The target is a YCII-related domain-containing protein from the Terrabacteria group.

Target sequence, possibly one domain of the protein: MQFQRLSVVRLMTPDPRPPDGPDDDRIQAEHLAYLASLRDRGLIALNGPVRGGDTPGLRGLTVYTVDADEARALATADPAVRAGWFEVTVDTWWVPSVPVTLGDRADIDVG

Starting nanobody, numbered sequentially along the chain: QVQLVESGGGLVQPGGSLRLSCAASGFPLSSLIMSWVRQAPGEGFEWVSSIYQDGFTADGDSAKGRFTTSRDDAKNTLYLQMSNLQPEDTGVYYCATRKPGTSSGEYTSWGQGTQVTVSS

The predicted pose of the binder on its target:
Amino acid sequence: MQFQRLSVVRLMTPDPRPPDGPDDDRIQAEHLAYLASLRDRGLIALNGPVRGGDTPGLRGLTVYTVDADEARALATADPAVRAGWFEVTVDTWWVPSVPVTLGDRADIDVG
Amino acid sequence: QVQLVESGGGLVQPGGSLRLSCAASGFPLSSLIMSWVRQAPGEGFEWVSSIYQDGFTADGDSAKGRFTTSRDDAKNTLYLQMSNLQPEDTGVYYCATRKPGTSSGEYTSWGQGTQVTVSS
Repeated sequence: MQFQRLSVVRLMTPDPRPPDGPDDDRIQAEHLAYLASLRDRGLIALNGPVRGGDTPGLRGLTVYTVDADEARALATADPAVRAGWFEVTVDTWWVPSVPVTLGDRADIDVG
Repeated sequence: QVQLVESGGGLVQPGGSLRLSCAASGFPLSSLIMSWVRQAPGEGFEWVSSIYQDGFTADGDSAKGRFTTSRDDAKNTLYLQMSNLQPEDTGVYYCATRKPGTSSGEYTSWGQGTQVTVSS
């Protein structure tokens, strides 16, 4: 069995949560643009927000195509992380080298 | 065939500066992901920095605030400008390539390295 090693980054809300602030809309836009830029560079295989789950504080998952040290550096450069919205954890994920399909679930527009 | 030759290492006092070069032949550097990697005596390899095809850079903890990675596409040369060097920066510095989308740790080509020694 052959594997690719990917880096899984979790975006975690700090405890205590940071207060809402006047720069929140700007930080959100910069965060989304940053993640899009990493995806365009081929550095992110899959990413998205996490909603309503069993892990308190988990707000997002990002699967990087680089080793953990490089993934951590990329994740900590995120404007949302620098602004204190998130702390990151990084784990190495061993994925079998087989074709991957995400399925065909209906799209959800969140607006 | 990609060939990589590092140069610019040497002996420097703590607080000093060096500029490392990595001259490439065989392929344009802008078509590959390029990294600086170092190895201290008796230790494993440590990722220092990467530069991506569009010039975006990522820096490891050892590089932040002190080292700058850049590329000159006309000369097909990668650079590492090091400042405020300390004894713990001593080691052999390599440039290495990997194809876009390749997992980290699967460098496809390596230079032979250039020695950096920081000592009083």

No affinity measurements lie behind what follows; the structures and binding outcomes are all predictions.

Let's talk about the binder changes Asp54 to Val and Ser103 to Ala. Together they are predicted to hurt binding badly, and the mutant cannot be placed reliably on the target. Asp54, in CDR2, forms a salt bridge with the target's Arg41, which valine cannot do. Ser103, in CDR3, only grazes the target's Gln4 and Thr65, so the lost charge is the likelier cause. We keep the starting design.

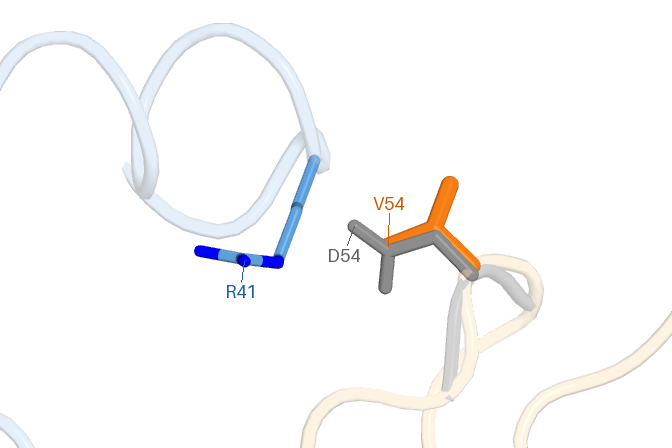
Asp54 to Val beside the target's Arg41, overlaid on the earlier pose, with the old side chain gray, the new one orange and target residues blue. The close-ups each come from a single predicted structure, whose polar contacts are dashed; a bond that most other predictions lack is treated as absent in the text.

If Tyr52 to Ala, Asp59 to Arg and Gly105 to Asp are introduced, the predicted verdict is severe impairment, with no dependable binding arrangement. Tyr52 in CDR2 rests against the target's Leu43 and hydrogen-bonds to its Glu70; alanine has neither the ring nor the hydroxyl. The other changes alter charge at positions that only skim the target, and may contribute. None is kept.

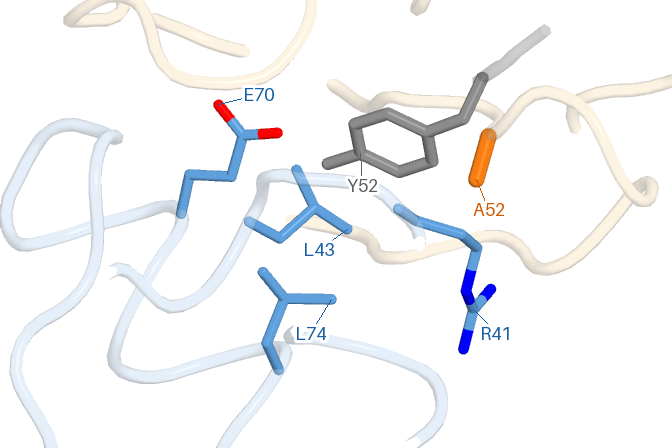
Tyr52 to Ala among the target's Arg41, Leu43, Glu70 and Leu74.

Once Ser50 to Ala, Tyr52 to Ser and Phe56 to Leu are made, binding is expected to fall sharply below the starting design, and the complex becomes uncertain. Ser50 and Tyr52 both hydrogen-bond to the target's Glu70. Alanine cannot, and a serine at 52 is probably too short. Phe56 lies against the target's Tyr34, Arg41 and Leu74, where leucine would offer a smaller, less flat surface. We set these aside.

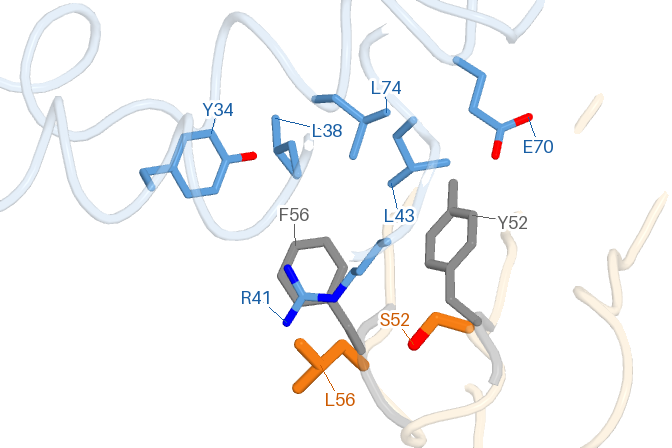
Phe56 to Leu and Tyr52 to Ser, overlaid on the earlier pose, near the target's Tyr34, Arg41, Leu43, Glu70 and Leu74.

Against the starting design, Gly101 to Phe with Ser103 to Thr likely wins on binding. Both CDR3 positions were marginal contacts. Now Phe101 rests on the target's Gly42 and makes a main-chain hydrogen bond with it, while Thr103 hydrogen-bonds to Gln4 and leans on Leu6 in a target strand. Threonine's extra methyl plausibly adds packing without sacrificing the hydroxyl.

Elsewhere, the binder's Gln53 gains a bond to the target's Arg41 backbone, Phe56 leaves Leu74, and Ser104 loses its contact with Val66 and its bond to the Asp67 backbone. Both changes go forward in what is now the best design so far.

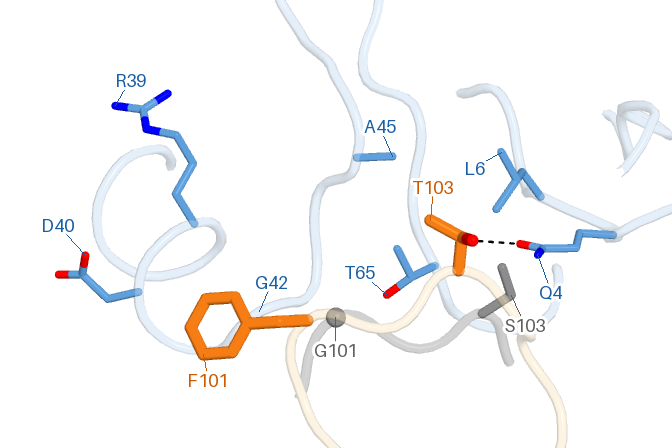
Ser103 to Thr and Gly101 to Phe near the target's Gln4, Leu6, Gly42 and Thr65, with the old binder overlaid on the new pose.

Let's talk about Ser35 to Asn, Ser50 to Gly, Tyr52 to Leu and Pro100 to Thr. They are predicted to hurt binding greatly, leaving no trustworthy fit. Tyr52 by now touches the target's Arg41, Leu43 and Leu74. Leucine might preserve some of that, but neither it nor Gly50 has a hydroxyl for Glu70. Ser35 and Pro100 have little or no target contact, though they could influence loop shape. Nothing carries forward.

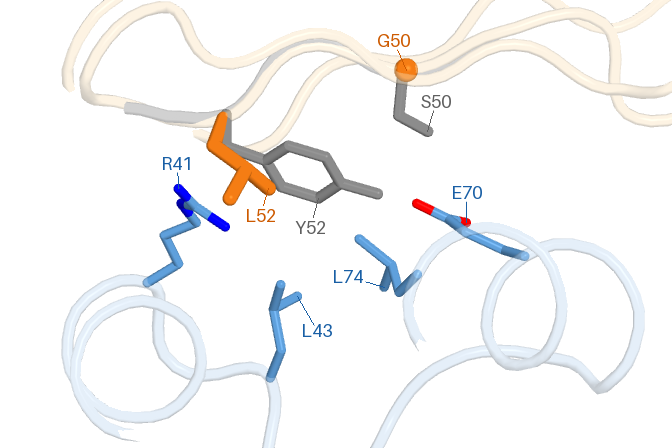
Tyr52 to Leu and Ser50 to Gly, overlaid on the earlier pose, beside the target's Arg41, Leu43, Glu70 and Leu74.

If Ser35 to Gly and Ser50 to Tyr are introduced, the modelled result is a large loss of binding and an unresolved complex. Ser35 in CDR1 has no lasting target contact, so suspicion falls on position 50. Tyrosine retains a hydroxyl but carries it much farther out, probably overshooting the target's Glu70 and crowding that helix. Both serines stay.

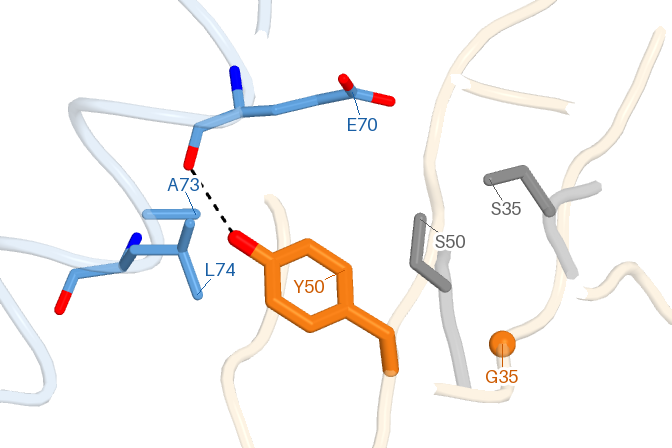
Ser50 to Tyr and Ser35 to Gly, with the target's Glu70, Ala73 and Leu74.

With Tyr52 to Phe, Asp59 to Ser, Pro100 to Ile and Gly105 to Asp, binding is expected to drop far below the best design so far, and no convincing arrangement emerges. Phenylalanine keeps the ring at 52 but lacks the hydroxyl that binds the target's Glu70. That suggests the hydroxyl matters, although Asp105 could also be repelled by the target's nearby Asp67. Positions 59 and 100 had only glancing contacts. We drop the set.

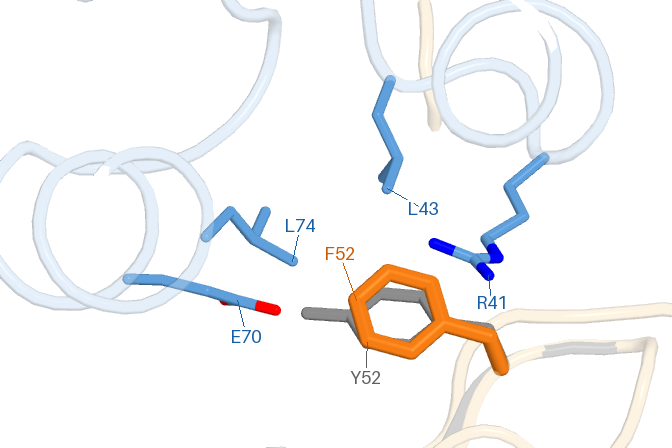
Tyr52 to Phe, overlaid on the earlier pose, among the target's Arg41, Leu43, Glu70 and Leu74.

Against the best design so far, the mutant with Ser35 to Asp, Ser50 to Tyr and Arg98 to Tyr likely loses on binding by a wide margin, and its placement is unreliable. Arg98 in CDR3 supplies the salt bridge to the target's Glu70, so that carboxylate loses its counter-charge along with its serine partner. Ser50 to Tyr has already featured in a heavy loss, so the separate cost of losing Arg98 is unknown. None is retained.

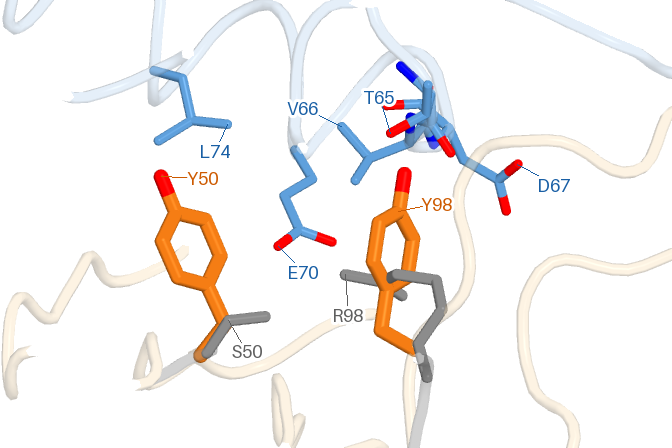
Arg98 to Tyr and Ser50 to Tyr, overlaid on the earlier pose, near the target's Val66, Asp67, Glu70 and Leu74.

Let's talk about Phe56 to Tyr, Phe101 to Gly, Thr102 to Ser and Gly105 to Asn. This combination is predicted to help binding. Gly105 only brushed the target's Thr65 and Asp67, whereas Asn105 hydrogen-bonds to the backbone of Arg5 and Val66, bonds to Asp67, and nestles against Val66 and Asp67. A neutral amide can both donate and accept hydrogen bonds, which suits exposed backbone beside an acid.

Gly101 keeps the main-chain bond to the target's Gly42, so that bond does not require the phenyl ring. Tyr56 stays on Arg41 but no longer lies against Tyr34, and position 102 still just skims Thr65. Asn105 looks the likeliest contributor, though it is not tested alone. The whole mutant becomes the best design so far.

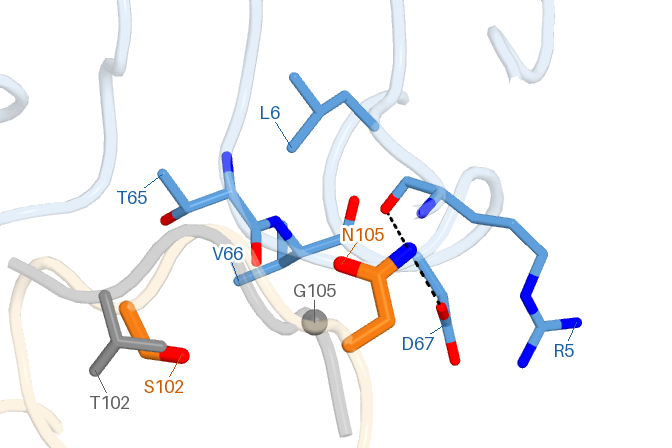
Gly105 to Asn and Thr102 to Ser beside the target's Arg5, Leu6, Thr65, Val66 and Asp67.

If Tyr56 to Asp, Asp59 to Ser and Ser104 to Asn are introduced, predicted binding is strongly impaired. Asp56 actually forms a salt bridge with the target's Arg41, replacing the tyrosine's packing. Ser59 grazes Ala73 as before, and Asn104 loses a faint contact with Gln4 and Thr65. The contacts do not fully explain so large a drop; perhaps Arg41, already paired with Asp54, gains more from a covering ring than from another acid. These changes are discarded.

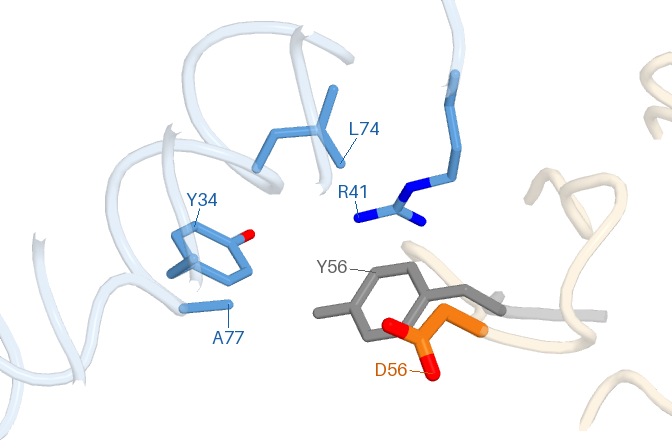
Tyr56 to Asp near the target's Tyr34, Arg41, Leu74 and Ala77.

Once Tyr52 to Trp and Asn105 to Leu are made, binding is expected to decrease steeply, with no settled position on the target. Tryptophan is bulkier than tyrosine and holds its hydrogen-bond donor elsewhere, so it may not fit between the target's Leu43 and Leu74 while reaching Glu70. Leucine is close to asparagine in size but cannot reproduce its bonds to Arg5, Val66 and Asp67. Either could be responsible, and neither stays.

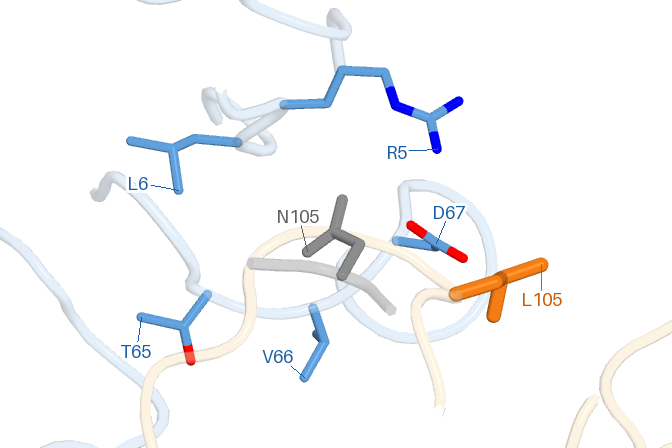
Asn105 to Leu, overlaid on the earlier pose, beside the target's Arg5, Val66 and Asp67.

Against the best design so far, the combination of Ser50 to Met, Tyr52 to Gly, Asp54 to Glu and Tyr56 to Ile likely loses heavily on binding, and yields no credible complex. CDR2 gives up the hydroxyls that hold the target's Glu70 and the rings that flank Arg41. Glu54 preserves the negative charge, but amid so much disruption we learn little about its longer reach. We keep the previous CDR2.

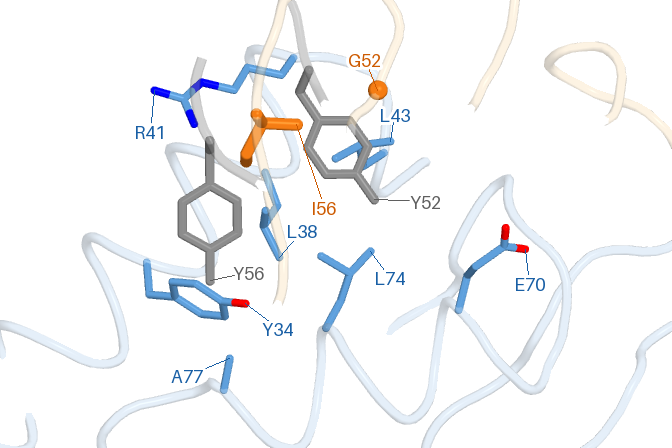
Tyr56 to Ile and Tyr52 to Gly near the target's Tyr34, Arg41, Leu43, Glu70 and Leu74.

Let's talk about Leu32 to Tyr, Ile33 to Tyr and Glu106 to Gly. These are predicted to help binding. Ile33 in CDR1 scarcely reached the target's Arg41 and Leu43. Tyr33 lies against both and hydrogen-bonds to the backbone of Arg41, Gly42 and Leu43. Its length and polar tip seem well matched to this spot, where a target helix runs into a loop.

Positions 32 and 106 make no persistent contact before or after, so any effect of theirs is probably indirect. The gain comes despite Trp47 losing a hydrogen bond to the target's Glu70, Gly101 its bond to Gly42, and Asn105 its packing against Asp67. We carry all of these changes forward.

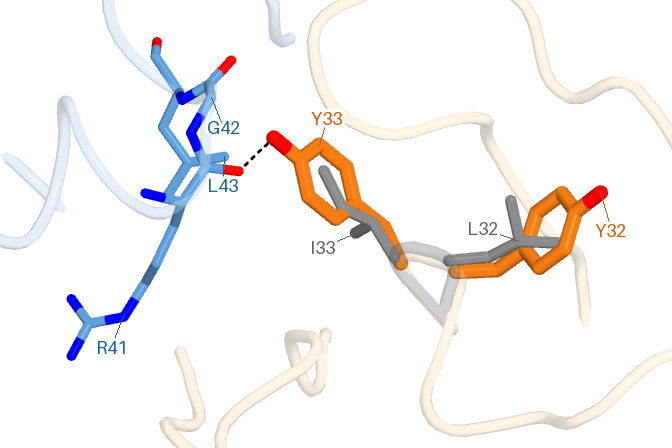
Ile33 to Tyr and Leu32 to Tyr, with the target's Arg41, Gly42 and Leu43.

If Tyr33 to Phe and Tyr56 to Arg are introduced, the prediction is a major impairment, and the binder's position becomes doubtful. Phe33 lacks the hydroxyl for bonding to the target's backbone. Tyr56, which now hydrogen-bonds to the target's Tyr34 and covers Arg41, gives way to a positive charge beside that arginine. Earlier designs fit without tyrosine at 33, so repulsion at 56 may be the larger problem. Both tyrosines stay.

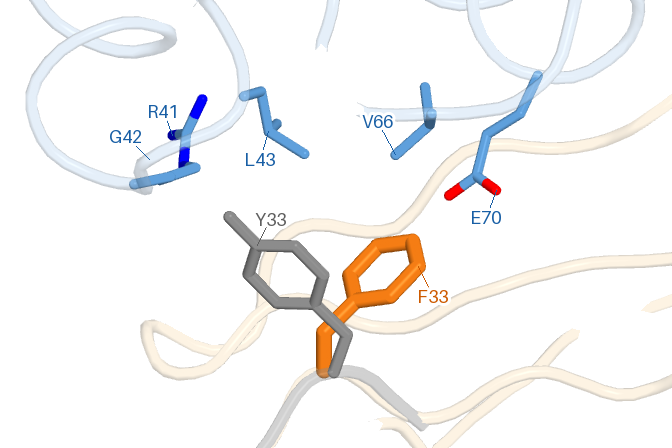
Tyr33 to Phe, overlaid on the earlier pose, beside the target's Arg41, Gly42 and Leu43.

With Leu29 to Ile, Tyr33 to Ile, Tyr56 to Phe and Asn105 to Gly, binding is expected to decrease relative to the best design so far. Position 29 stays out of contact, and the rest restore starting residues. Ile33 gives up the bonds to the target's Arg41 to Leu43 backbone, and Gly105 the bond to the Arg5 backbone. Phe56 trades the hydrogen bond to Tyr34 for packing against Tyr34 and Leu74, while staying on Arg41. The extra packing apparently does not repay the combined polar losses, and we leave this mutant behind.

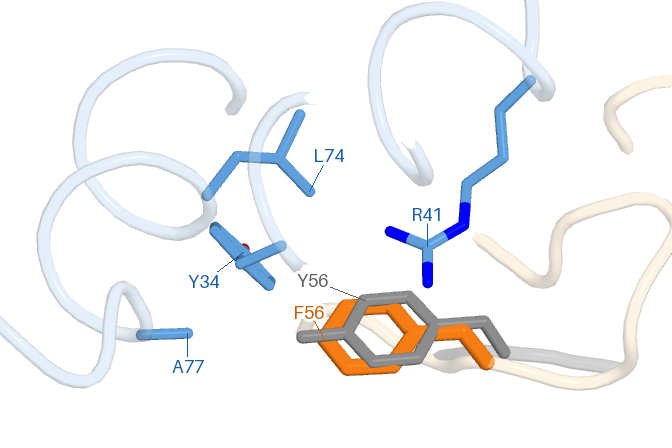
Tyr56 to Phe among the target's Tyr34, Arg41, Leu74 and Ala77.

Against the best design so far, Ser50 to Phe, Tyr56 to Val and Gly101 to Asn likely lose a great deal of binding, and the complex is poorly defined. Phe50 puts nonpolar bulk where a small hydroxyl meets the target's Glu70. Val56 cannot hydrogen-bond to Tyr34 and would cover less of Arg41. Gly101 only skims Gly42, and this position has accommodated phenylalanine, so the CDR2 changes seem more suspect. None is adopted.

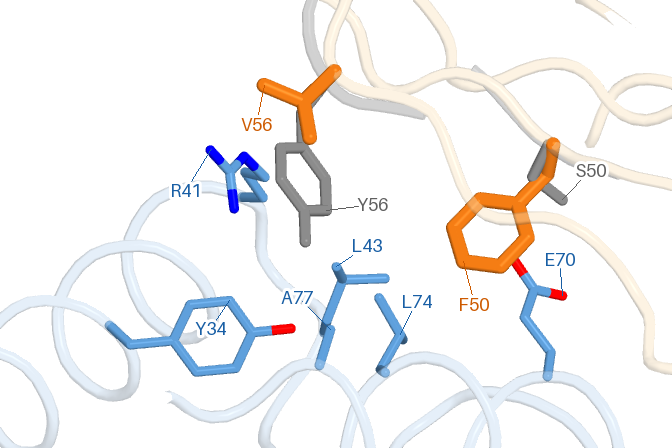
Tyr56 to Val and Ser50 to Phe, overlaid on the earlier pose, near the target's Tyr34, Arg41, Glu70 and Leu74.

The best design overall is the mutant that introduced Tyr32, Tyr33 and Gly106, and it also inherits Tyr56, Ser102, Thr103 and Asn105. Its interface is modelled with confidence, and it is predicted to bind far better than the starting nanobody.

Final sequence: QVQLVESGGGLVQPGGSLRLSCAASGFPLSSYYMSWVRQAPGEGFEWVSSIYQDGYTADGDSAKGRFTTSRDDAKNTLYLQMSNLQPEDTGVYYCATRKPGSTSNGYTSWGQGTQVTVSS

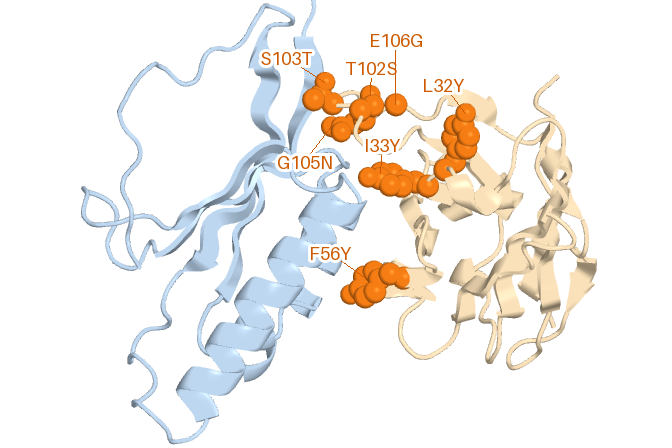
The whole final complex, with the target pale blue, the binder pale orange and side chains that differ from the start as orange spheres.

The predictions favor a binder built around the target's Glu70 and Arg41, although changes always came in groups, so each position's role is an inference. Glu70 is best served by a small hydroxyl at binder position 50, a tyrosine at 52 and an arginine at 98, while framework Trp47 and CDR2 Ala58 rest on the same helix. Arg41 is best served by an aspartate at 54 and aromatic rings at 33, 52 and 56. Tyrosines at 33 and 56 also reach the target's Arg41 to Leu43 backbone and Tyr34, respectively. In CDR3, the favored residues are neutral and polar: Thr103 for the target's Gln4 and Asn105 for its Arg5 backbone.

The predictions argue against replacing Ser50 or Tyr52, removing the charges at 54 and 98, putting an aliphatic or charged side chain at 56, or placing aspartate or leucine at 105. Above all, they favor keeping the polar partners of Glu70 in place while adding side chains that hydrogen-bond to the target's exposed backbone.